Side-chain substitutions in a minibinder for a c-type cytochrome

The target was a c-type cytochrome from Pelagibacterium.

Target sequence: MKTRPHPSKMPHFSSTRRGLGCALVLTGLIAFPAIAQDYGLEGGAIGVEQVERGQQEYLDNCASCHGEDLHSVLSTAPDLTGSVFKYGWAGQTVGAKYNVISATMPAGMGGSLSDQTYIDIVAYILSVNGIATSDDGELPADPEALQSITIAAP

Starting binder sequence: QEYYTPYQAQLIFYDVMDKNDVSESDKNLVVRFANMKDVSEEVKEQILELFSRLYYKYYEDEDDLYAAYAIAEYAEYLLEQLEANQ

This is the structural model for those sequences.
Amino acid sequence: MKTRPHPSKMPHFSSTRRGLGCALVLTGLIAFPAIAQDYGLEGGAIGVEQVERGQQEYLDNCASCHGEDLHSVLSTAPDLTGSVFKYGWAGQTVGAKYNVISATMPAGMGGSLSDQTYIDIVAYILSVNGIATSDDGELPADPEALQSITIAAP
Amino acid sequence: QEYYTPYQAQLIFYDVMDKNDVSESDKNLVVRFANMKDVSEEVKEQILELFSRLYYKYYEDEDDLYAAYAIAEYAEYLLEQLEANQ
Repeated sequence: MKTRPHPSKMPHFSSTRRGLGCALVLTGLIAFPAIAQDYGLEGGAIGVEQVERGQQEYLDNCASCHGEDLHSVLSTAPDLTGSVFKYGWAGQTVGAKYNVISATMPAGMGGSLSDQTYIDIVAYILSVNGIATSDDGELPADPEALQSITIAAP
Repeated sequence: QEYYTPYQAQLIFYDVMDKNDVSESDKNLVVRFANMKDVSEEVKEQILELFSRLYYKYYEDEDDLYAAYAIAEYAEYLLEQLEANQ
């Protein structure tokens, strides 16, 4: 196991650094309407009890790398919010995200949890990113049915 | 060569952009380039400058080789996709 591979196959990179300090923007707070939680689900719902189960399973299986608040403590385990969610989750099906997560996570132990556990974890991640929970529906335990559920961007 | 799948490297890079306060404009350039929506030489040069700056930050300043590898592997992946698309 080697720690510093030579970047001989890497694209040409400029080594020029810009040492300019950031200009501090002192503009005041921009208050967005609190009701503009913009992500949703098309064709499905996440359940209140499902999210509660998912939270516990996330804490047990994922948080050591991805952070208890979905803000990672490791550079190689991305946050599960912010640009990762906006550009890496939104617009995709829940099934696509389930497939990747269940196959590859936890790192080195992909596929070690039950389908229901992975689906509940996905529901929790969706809820933290602002998708509303439902009292009368949840993500189905059927991975194929998840392919019809789309994470809607604002 | 392959510490990460292309998708894993992509997500790490998006996280790296957040952690380094990269502007939404620059993030959008990366996303559009990655989807082959805008692959002009001007855009290519802009995103490679961004990749280079972030790569050397992690490789030299943070001593975080695995983050640096993800940045490099994603850059290589995008350039391979560009070449294949031409």

None of these binders was made or tested, so every structure and binding effect is a prediction.

Trial 1 introduced p.Ala72Leu into binder helix 4, where alanine lay against target Met10. The substitution probably left the binder holding the target less tightly, according to the prediction, and the starting design remained the reference, the best design so far. Leucine still met Met10 and new contacts formed elsewhere, but binder Glu76 lost its salt bridge to target Lys9. The extra bulk may have disturbed that neighboring pair.

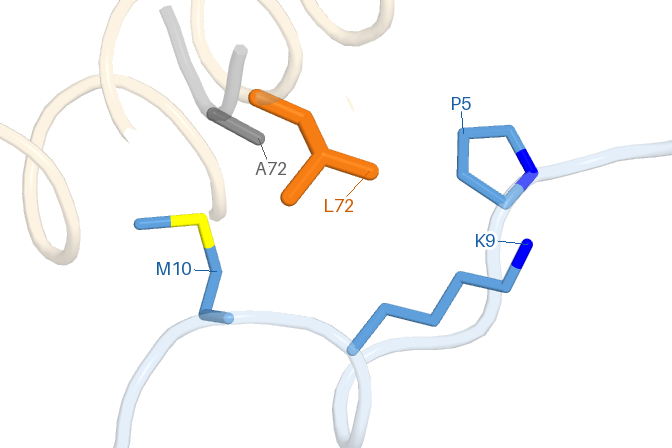
Binder p.Ala72Leu, with the old side chain in gray, the new one in orange, and target Pro5, Lys9 and Met10 in blue. Throughout, dashed lines are the polar contacts of just the one model drawn; the text counts only contacts that most of the models share.

Trial 2 made p.Tyr4Glu in a binder loop, where tyrosine only grazed target Thr76. This substitution at the edge of the binding region was predicted to disfavor binding strongly. No reliable bound arrangement emerged, and the tyrosine's faint contact did not explain so large an effect.

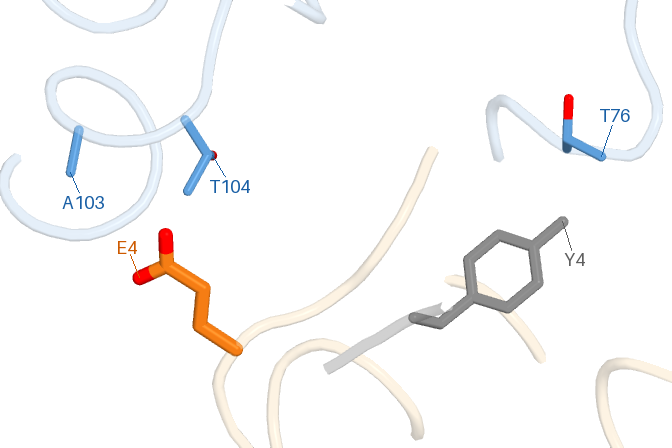
Binder p.Tyr4Glu overlaid on the reference pose, with target Thr76, Ala103 and Thr104.

Trial 3 placed p.Asp15Ile in helix 1. The aspartate rested on target Pro78 and Asp79 and hydrogen-bonded to the Asp79 backbone, despite their like charges. Computationally, the variant bound very unfavorably compared with the reference and could not be placed with confidence. Isoleucine removed the repulsion, but its side chain offered no hydrogen bond, which may have mattered more.

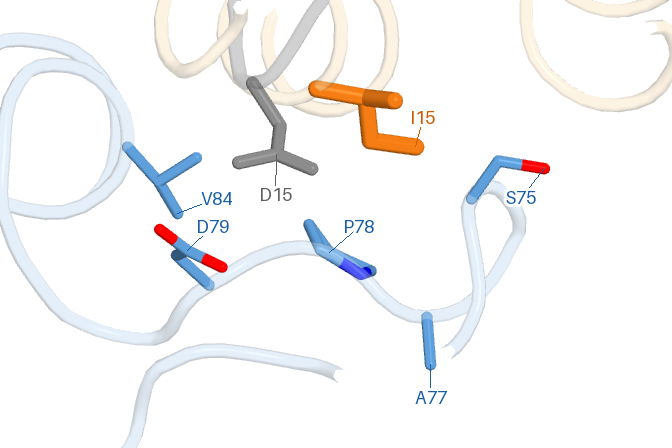
Binder p.Asp15Ile overlaid on the reference pose, with target Pro78, Asp79 and Val84.

Trial 4 examined p.Tyr7Thr in helix 1. On the target, the tyrosine touched Val100 and hydrogen-bonded to Lys97 and the Gly88 backbone. Built from the reference, the variant was predicted to be the stronger binder and became the new reference. Threonine kept the Val100 contact but neither hydrogen bond. Binder Tyr14 now reached target Gly88, while binder Leu79 left target Pro11. A smaller residue perhaps let helix 1 settle more comfortably.

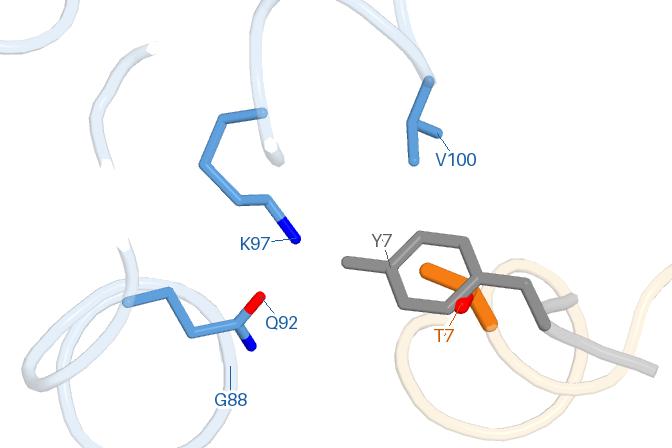
Binder p.Tyr7Thr with target Gly88, Lys97 and Val100.

Trial 5 used p.Ile12Val to shorten a helix 1 side chain that leaned on target Thr76. The prediction was that this probably left the binder attached far less tightly. Valine merely brushed target Ser75, Thr76 and Pro78. Although binder Tyr66 and Tyr69 gained contacts with target Thr76 and Arg4, respectively, these apparently could not replace the reach of isoleucine's extra carbon.

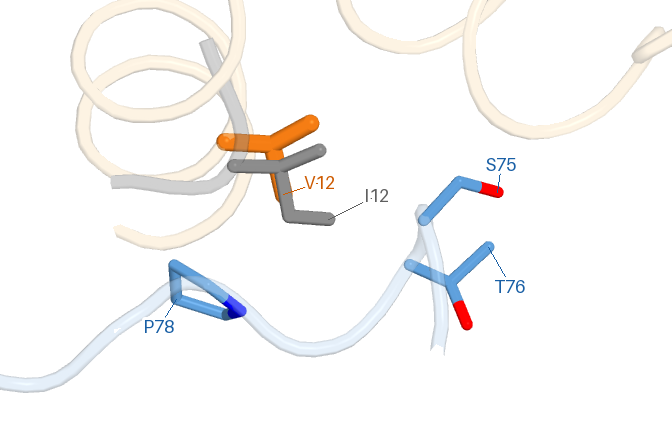
Binder p.Ile12Val with target Ser75, Thr76 and Pro78.

Trial 6 made p.Tyr69Leu in helix 4, where tyrosine contacted target Lys2. This substitution within the binding region had a roughly neutral predicted influence and was not kept. Leucine lay against target Pro5 instead, and binder Leu79 regained target Pro11. One set of nonpolar contacts seemed to compensate for another.

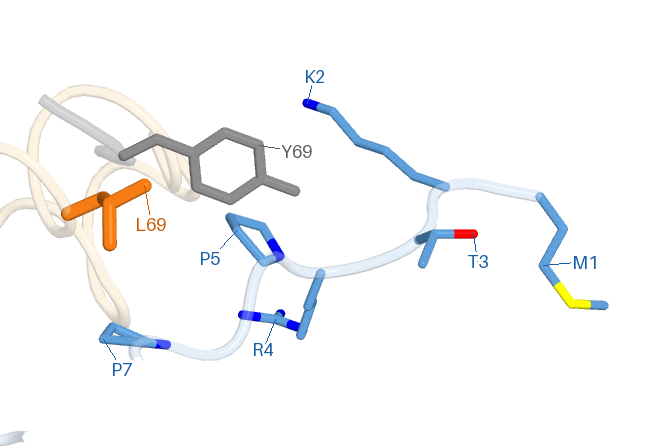
Binder p.Tyr69Leu with target Lys2, Arg4, Pro5 and Pro7.

Trial 7 introduced p.Tyr59Glu into helix 3, replacing a ring that lay against target Arg4. Computationally, this binder compared favorably with the reference and replaced it, carrying p.Tyr7Thr + p.Tyr59Glu forward. Glutamate had no lasting target contact, but binder Tyr58 and Ala67 both came to rest on target Ser75. The benefit may therefore have been indirect, since no salt bridge to Arg4 appeared.

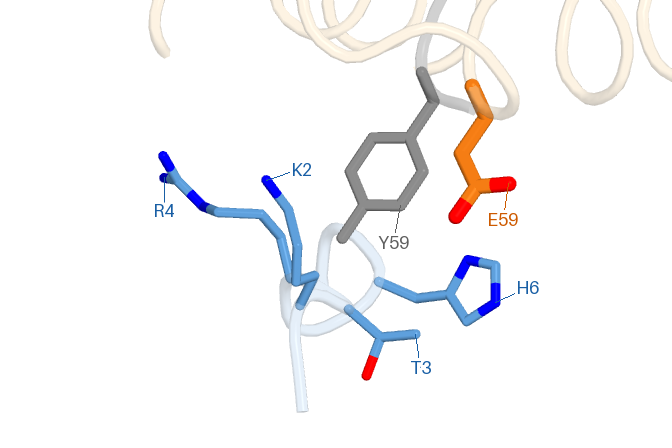
Binder p.Tyr59Glu with target Lys2, Arg4 and His6.

Trial 8 put p.Glu49Tyr at a helix 3 position with no consistent target partner. Derived from the updated reference, the variant was predicted to be much the weaker binder. It had no dependable bound pose. A bulky ring may have been hard to accommodate, but the contacts offered no explanation.

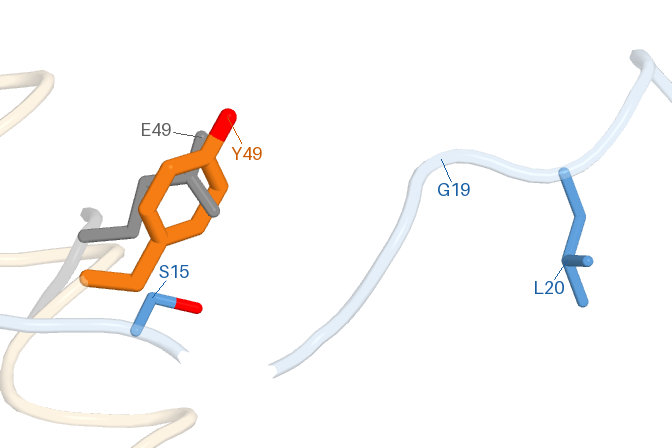
Binder p.Glu49Tyr with target Ser15, Gly19 and Leu20.

Trial 9 made p.Leu11Arg in helix 1, where leucine nestled against target Val84 and Gly88. As modelled, the substitution probably left the binder holding on far less tightly. No convincing complex formed. Burying a charge without a partner is costly, which plausibly made arginine a poor match for this nonpolar patch.

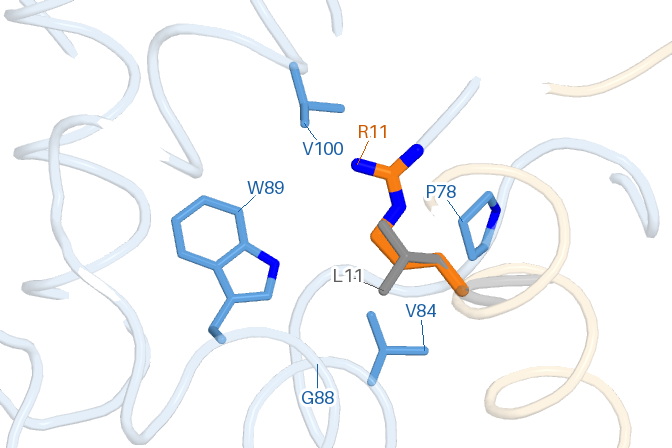
Binder p.Leu11Arg overlaid on the reference pose, with target Val84, Gly88 and Trp89.

Trial 10 removed a helix 4 side chain through p.Tyr66Gly. The tyrosine had only skimmed target Thr76. The computed influence on binding was about neutral, and the reference stood. Glycine likewise made only glancing contact with Thr76, suggesting that the ring had contributed little.

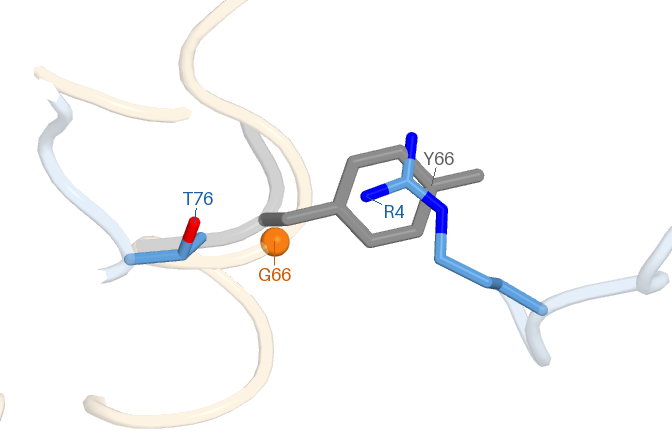
Binder p.Tyr66Gly with target Arg4 and Thr76.

Trial 11 placed p.Gln8Leu in helix 1, where glutamine sat against target Thr104. Computationally, the variant bound far less favorably than the reference. Leucine scarcely reached target Thr104 and Met105, and the binder shifted. Its Leu11 picked up target Pro78, while its Asp18 lost a hydrogen bond to the target Ser83 backbone. The longer, polar glutamine may have helped align the whole helix.

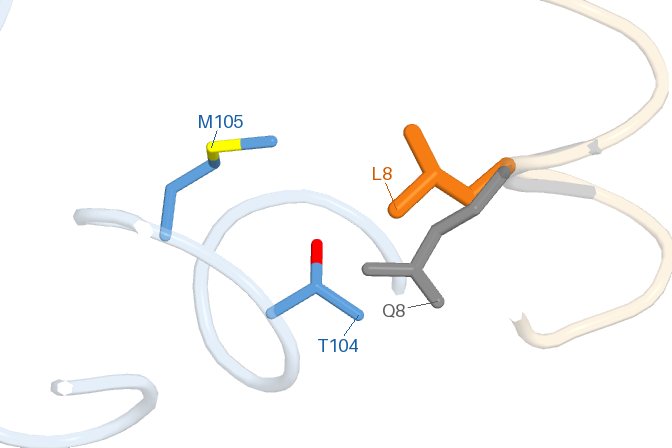
Binder p.Gln8Leu with target Thr104 and Met105, the earlier binder overlaid on the new pose.

Trial 12 returned to helix 4 with p.Tyr69Asp. In the current reference, this tyrosine touched target Pro7. The resulting variant was predicted to be the weaker binder. Aspartate contacted target Pro5, as leucine had. Since leucine had been tolerated, albeit in an earlier reference, the target's prolines seemed to suit a hydrophobic neighbor better than a small charged one.

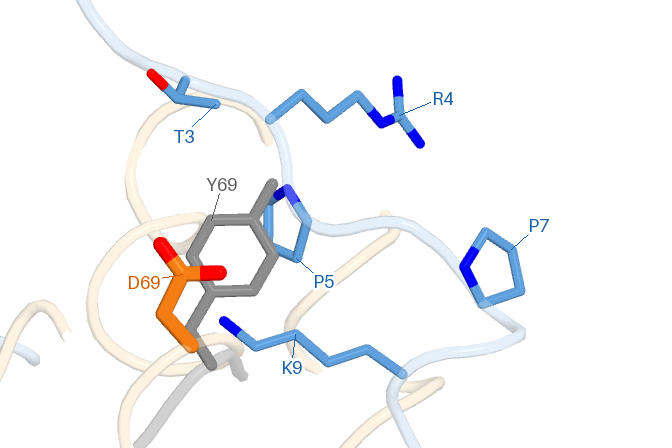
Binder p.Tyr69Asp with target Pro5, Pro7 and Lys9.

Trial 13 made p.Lys19Asn in helix 1, where lysine formed a salt bridge with target Asp79. The likely result, by prediction, was much looser binding. The variant found no well-defined position on the target. Shorter and uncharged, asparagine presumably could not replace the ion pair.

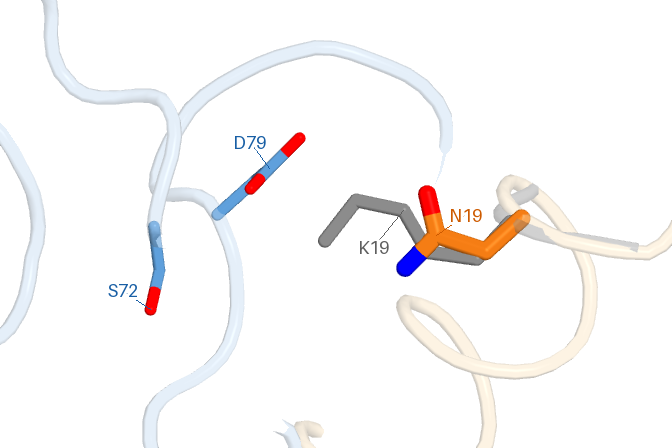
Binder p.Lys19Asn overlaid on the reference pose, with target Ser72 and Asp79.

Trial 14 introduced p.Leu65Arg into helix 4, where leucine rested against target Arg4. This substitution within the binding region was computed to disfavor binding heavily. The new arginine made no persistent target contact. Repulsion between the two positive side chains may have turned it away from Arg4.

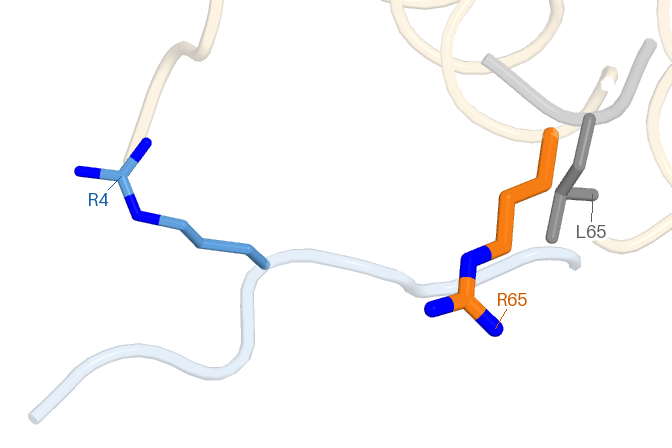
Binder p.Leu65Arg with target Arg4.

Trial 15 examined p.Asp18His in helix 1. The aspartate fitted against target Ser83 and hydrogen-bonded to both its side chain and its backbone. Computationally, the histidine variant bound very unfavorably relative to the reference, and its placement was uncertain. The larger ring probably could not reproduce the carboxylate's hydrogen-bond geometry.

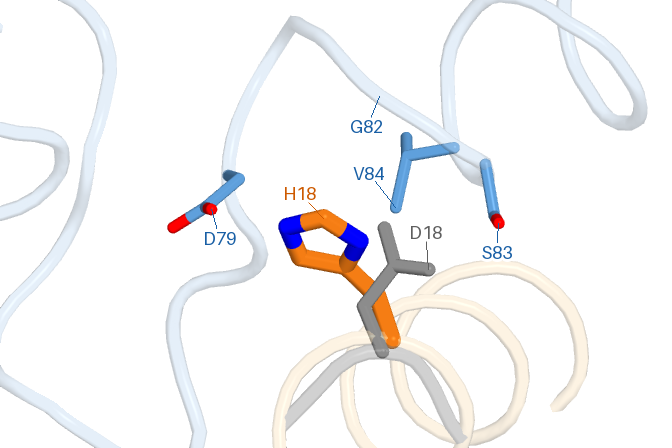
Binder p.Asp18His overlaid on the reference pose, with target Gly82, Ser83 and Val84.

Trial 16 reversed a charge through p.Glu2Lys, at a loop residue that lightly brushed target Lys9. Built from the reference, the variant was expected to bind neither appreciably more strongly nor more weakly, and it was not retained. Lysine had no regular target partner, suggesting that this position mattered little to the interface.

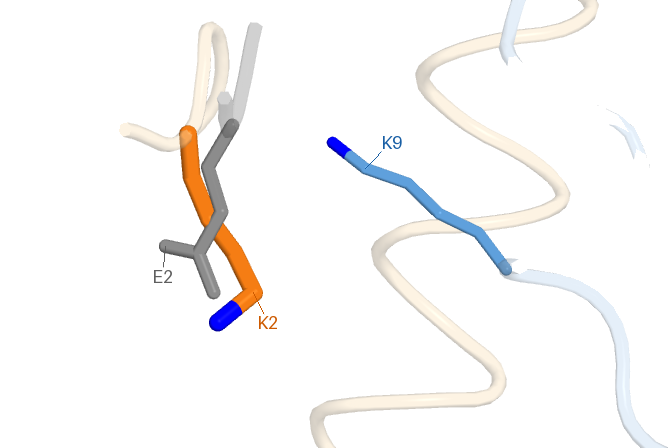
Binder p.Glu2Lys with target Lys9.

Trial 17 made p.Asp15Tyr, again replacing the helix 1 aspartate that contacted target Pro78 and Asp79 and bonded to the latter's backbone. In the prediction, this probably left the binder far less tightly bound. No trustworthy pose resulted. With isoleucine and tyrosine both disfavored, the site appeared to need a compact hydrogen-bond acceptor.

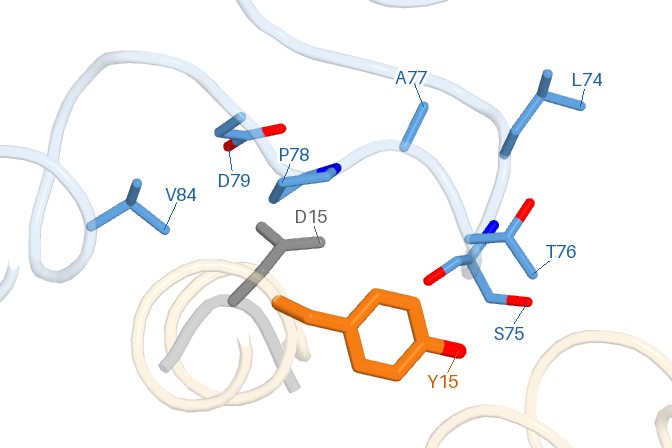
Binder p.Asp15Tyr overlaid on the reference pose, with target Ala77, Pro78 and Asp79.

Trial 18 applied p.Glu49Gln to the helix 3 glutamate that lacked a stable target contact. Its predicted influence on binding was essentially neutral, so the reference was unchanged. Glutamine touched target Thr16 without evident benefit. Losing the charge was thus tolerated, which pointed to size or shape as tyrosine's problem here.

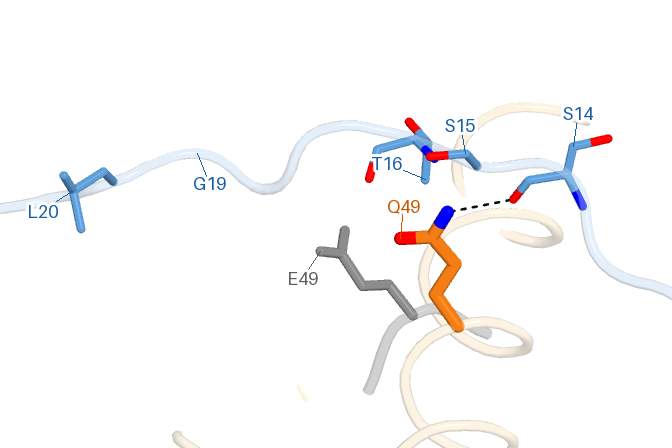
Binder p.Glu49Gln with target Ser15, Thr16 and Gly19.

The best design overall carried p.Tyr7Thr + p.Tyr59Glu. It was predicted to bind far better than the starting design, with a confidently modelled interface.

Final binder sequence: QEYYTPTQAQLIFYDVMDKNDVSESDKNLVVRFANMKDVSEEVKEQILELFSRLYYKYEEDEDDLYAAYAIAEYAEYLLEQLEANQ

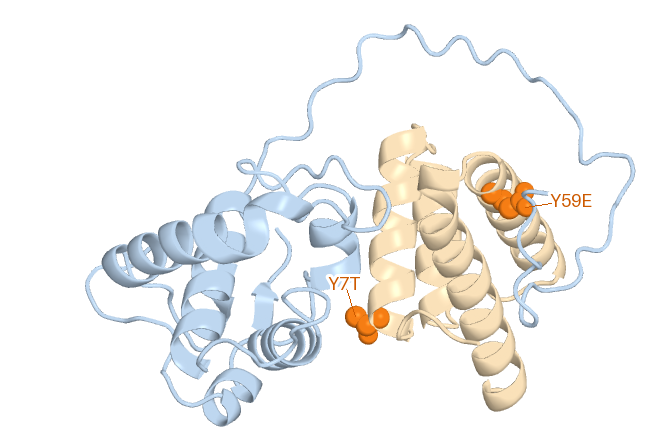
The final complex, with the target in pale blue, the binder in pale orange, and the side chains that differ from the start as orange spheres.

Taken together, the predictions favored a binder anchored through helix 1. Its nonpolar contacts called for Leu11 against target Val84 and Gly88, and the full length of Ile12 against target Thr76. Its polar positions called for Gln8 at target Thr104, compact acceptors at Asp15 and Asp18 for the target's Asp79 backbone and Ser83, and a positive Lys19 opposite target Asp79. Binder Tyr14, Glu24, Lys27, Asn28 and Val31 surrounded target Tyr87 in the model, although no trial probed their importance.

Elsewhere on the binder, the predictions preferred small threonine to tyrosine at position 7, beside target Val100, and glutamate to tyrosine at position 59. Hydrophobic side chains suited positions 65 and 69, facing the target's Arg4 and nearby prolines. Positions 2 and 66 tolerated the substitutions tried, and position 49 accepted a polar residue of similar size. The changes to avoid were adding charge at positions 4, 11, 65 or 69, adding bulk at 49 or 72, shortening Ile12, and giving up the polar contacts of helix 1 around target Asp79, Ser83 and Thr104, even where doing so removed an apparent charge clash.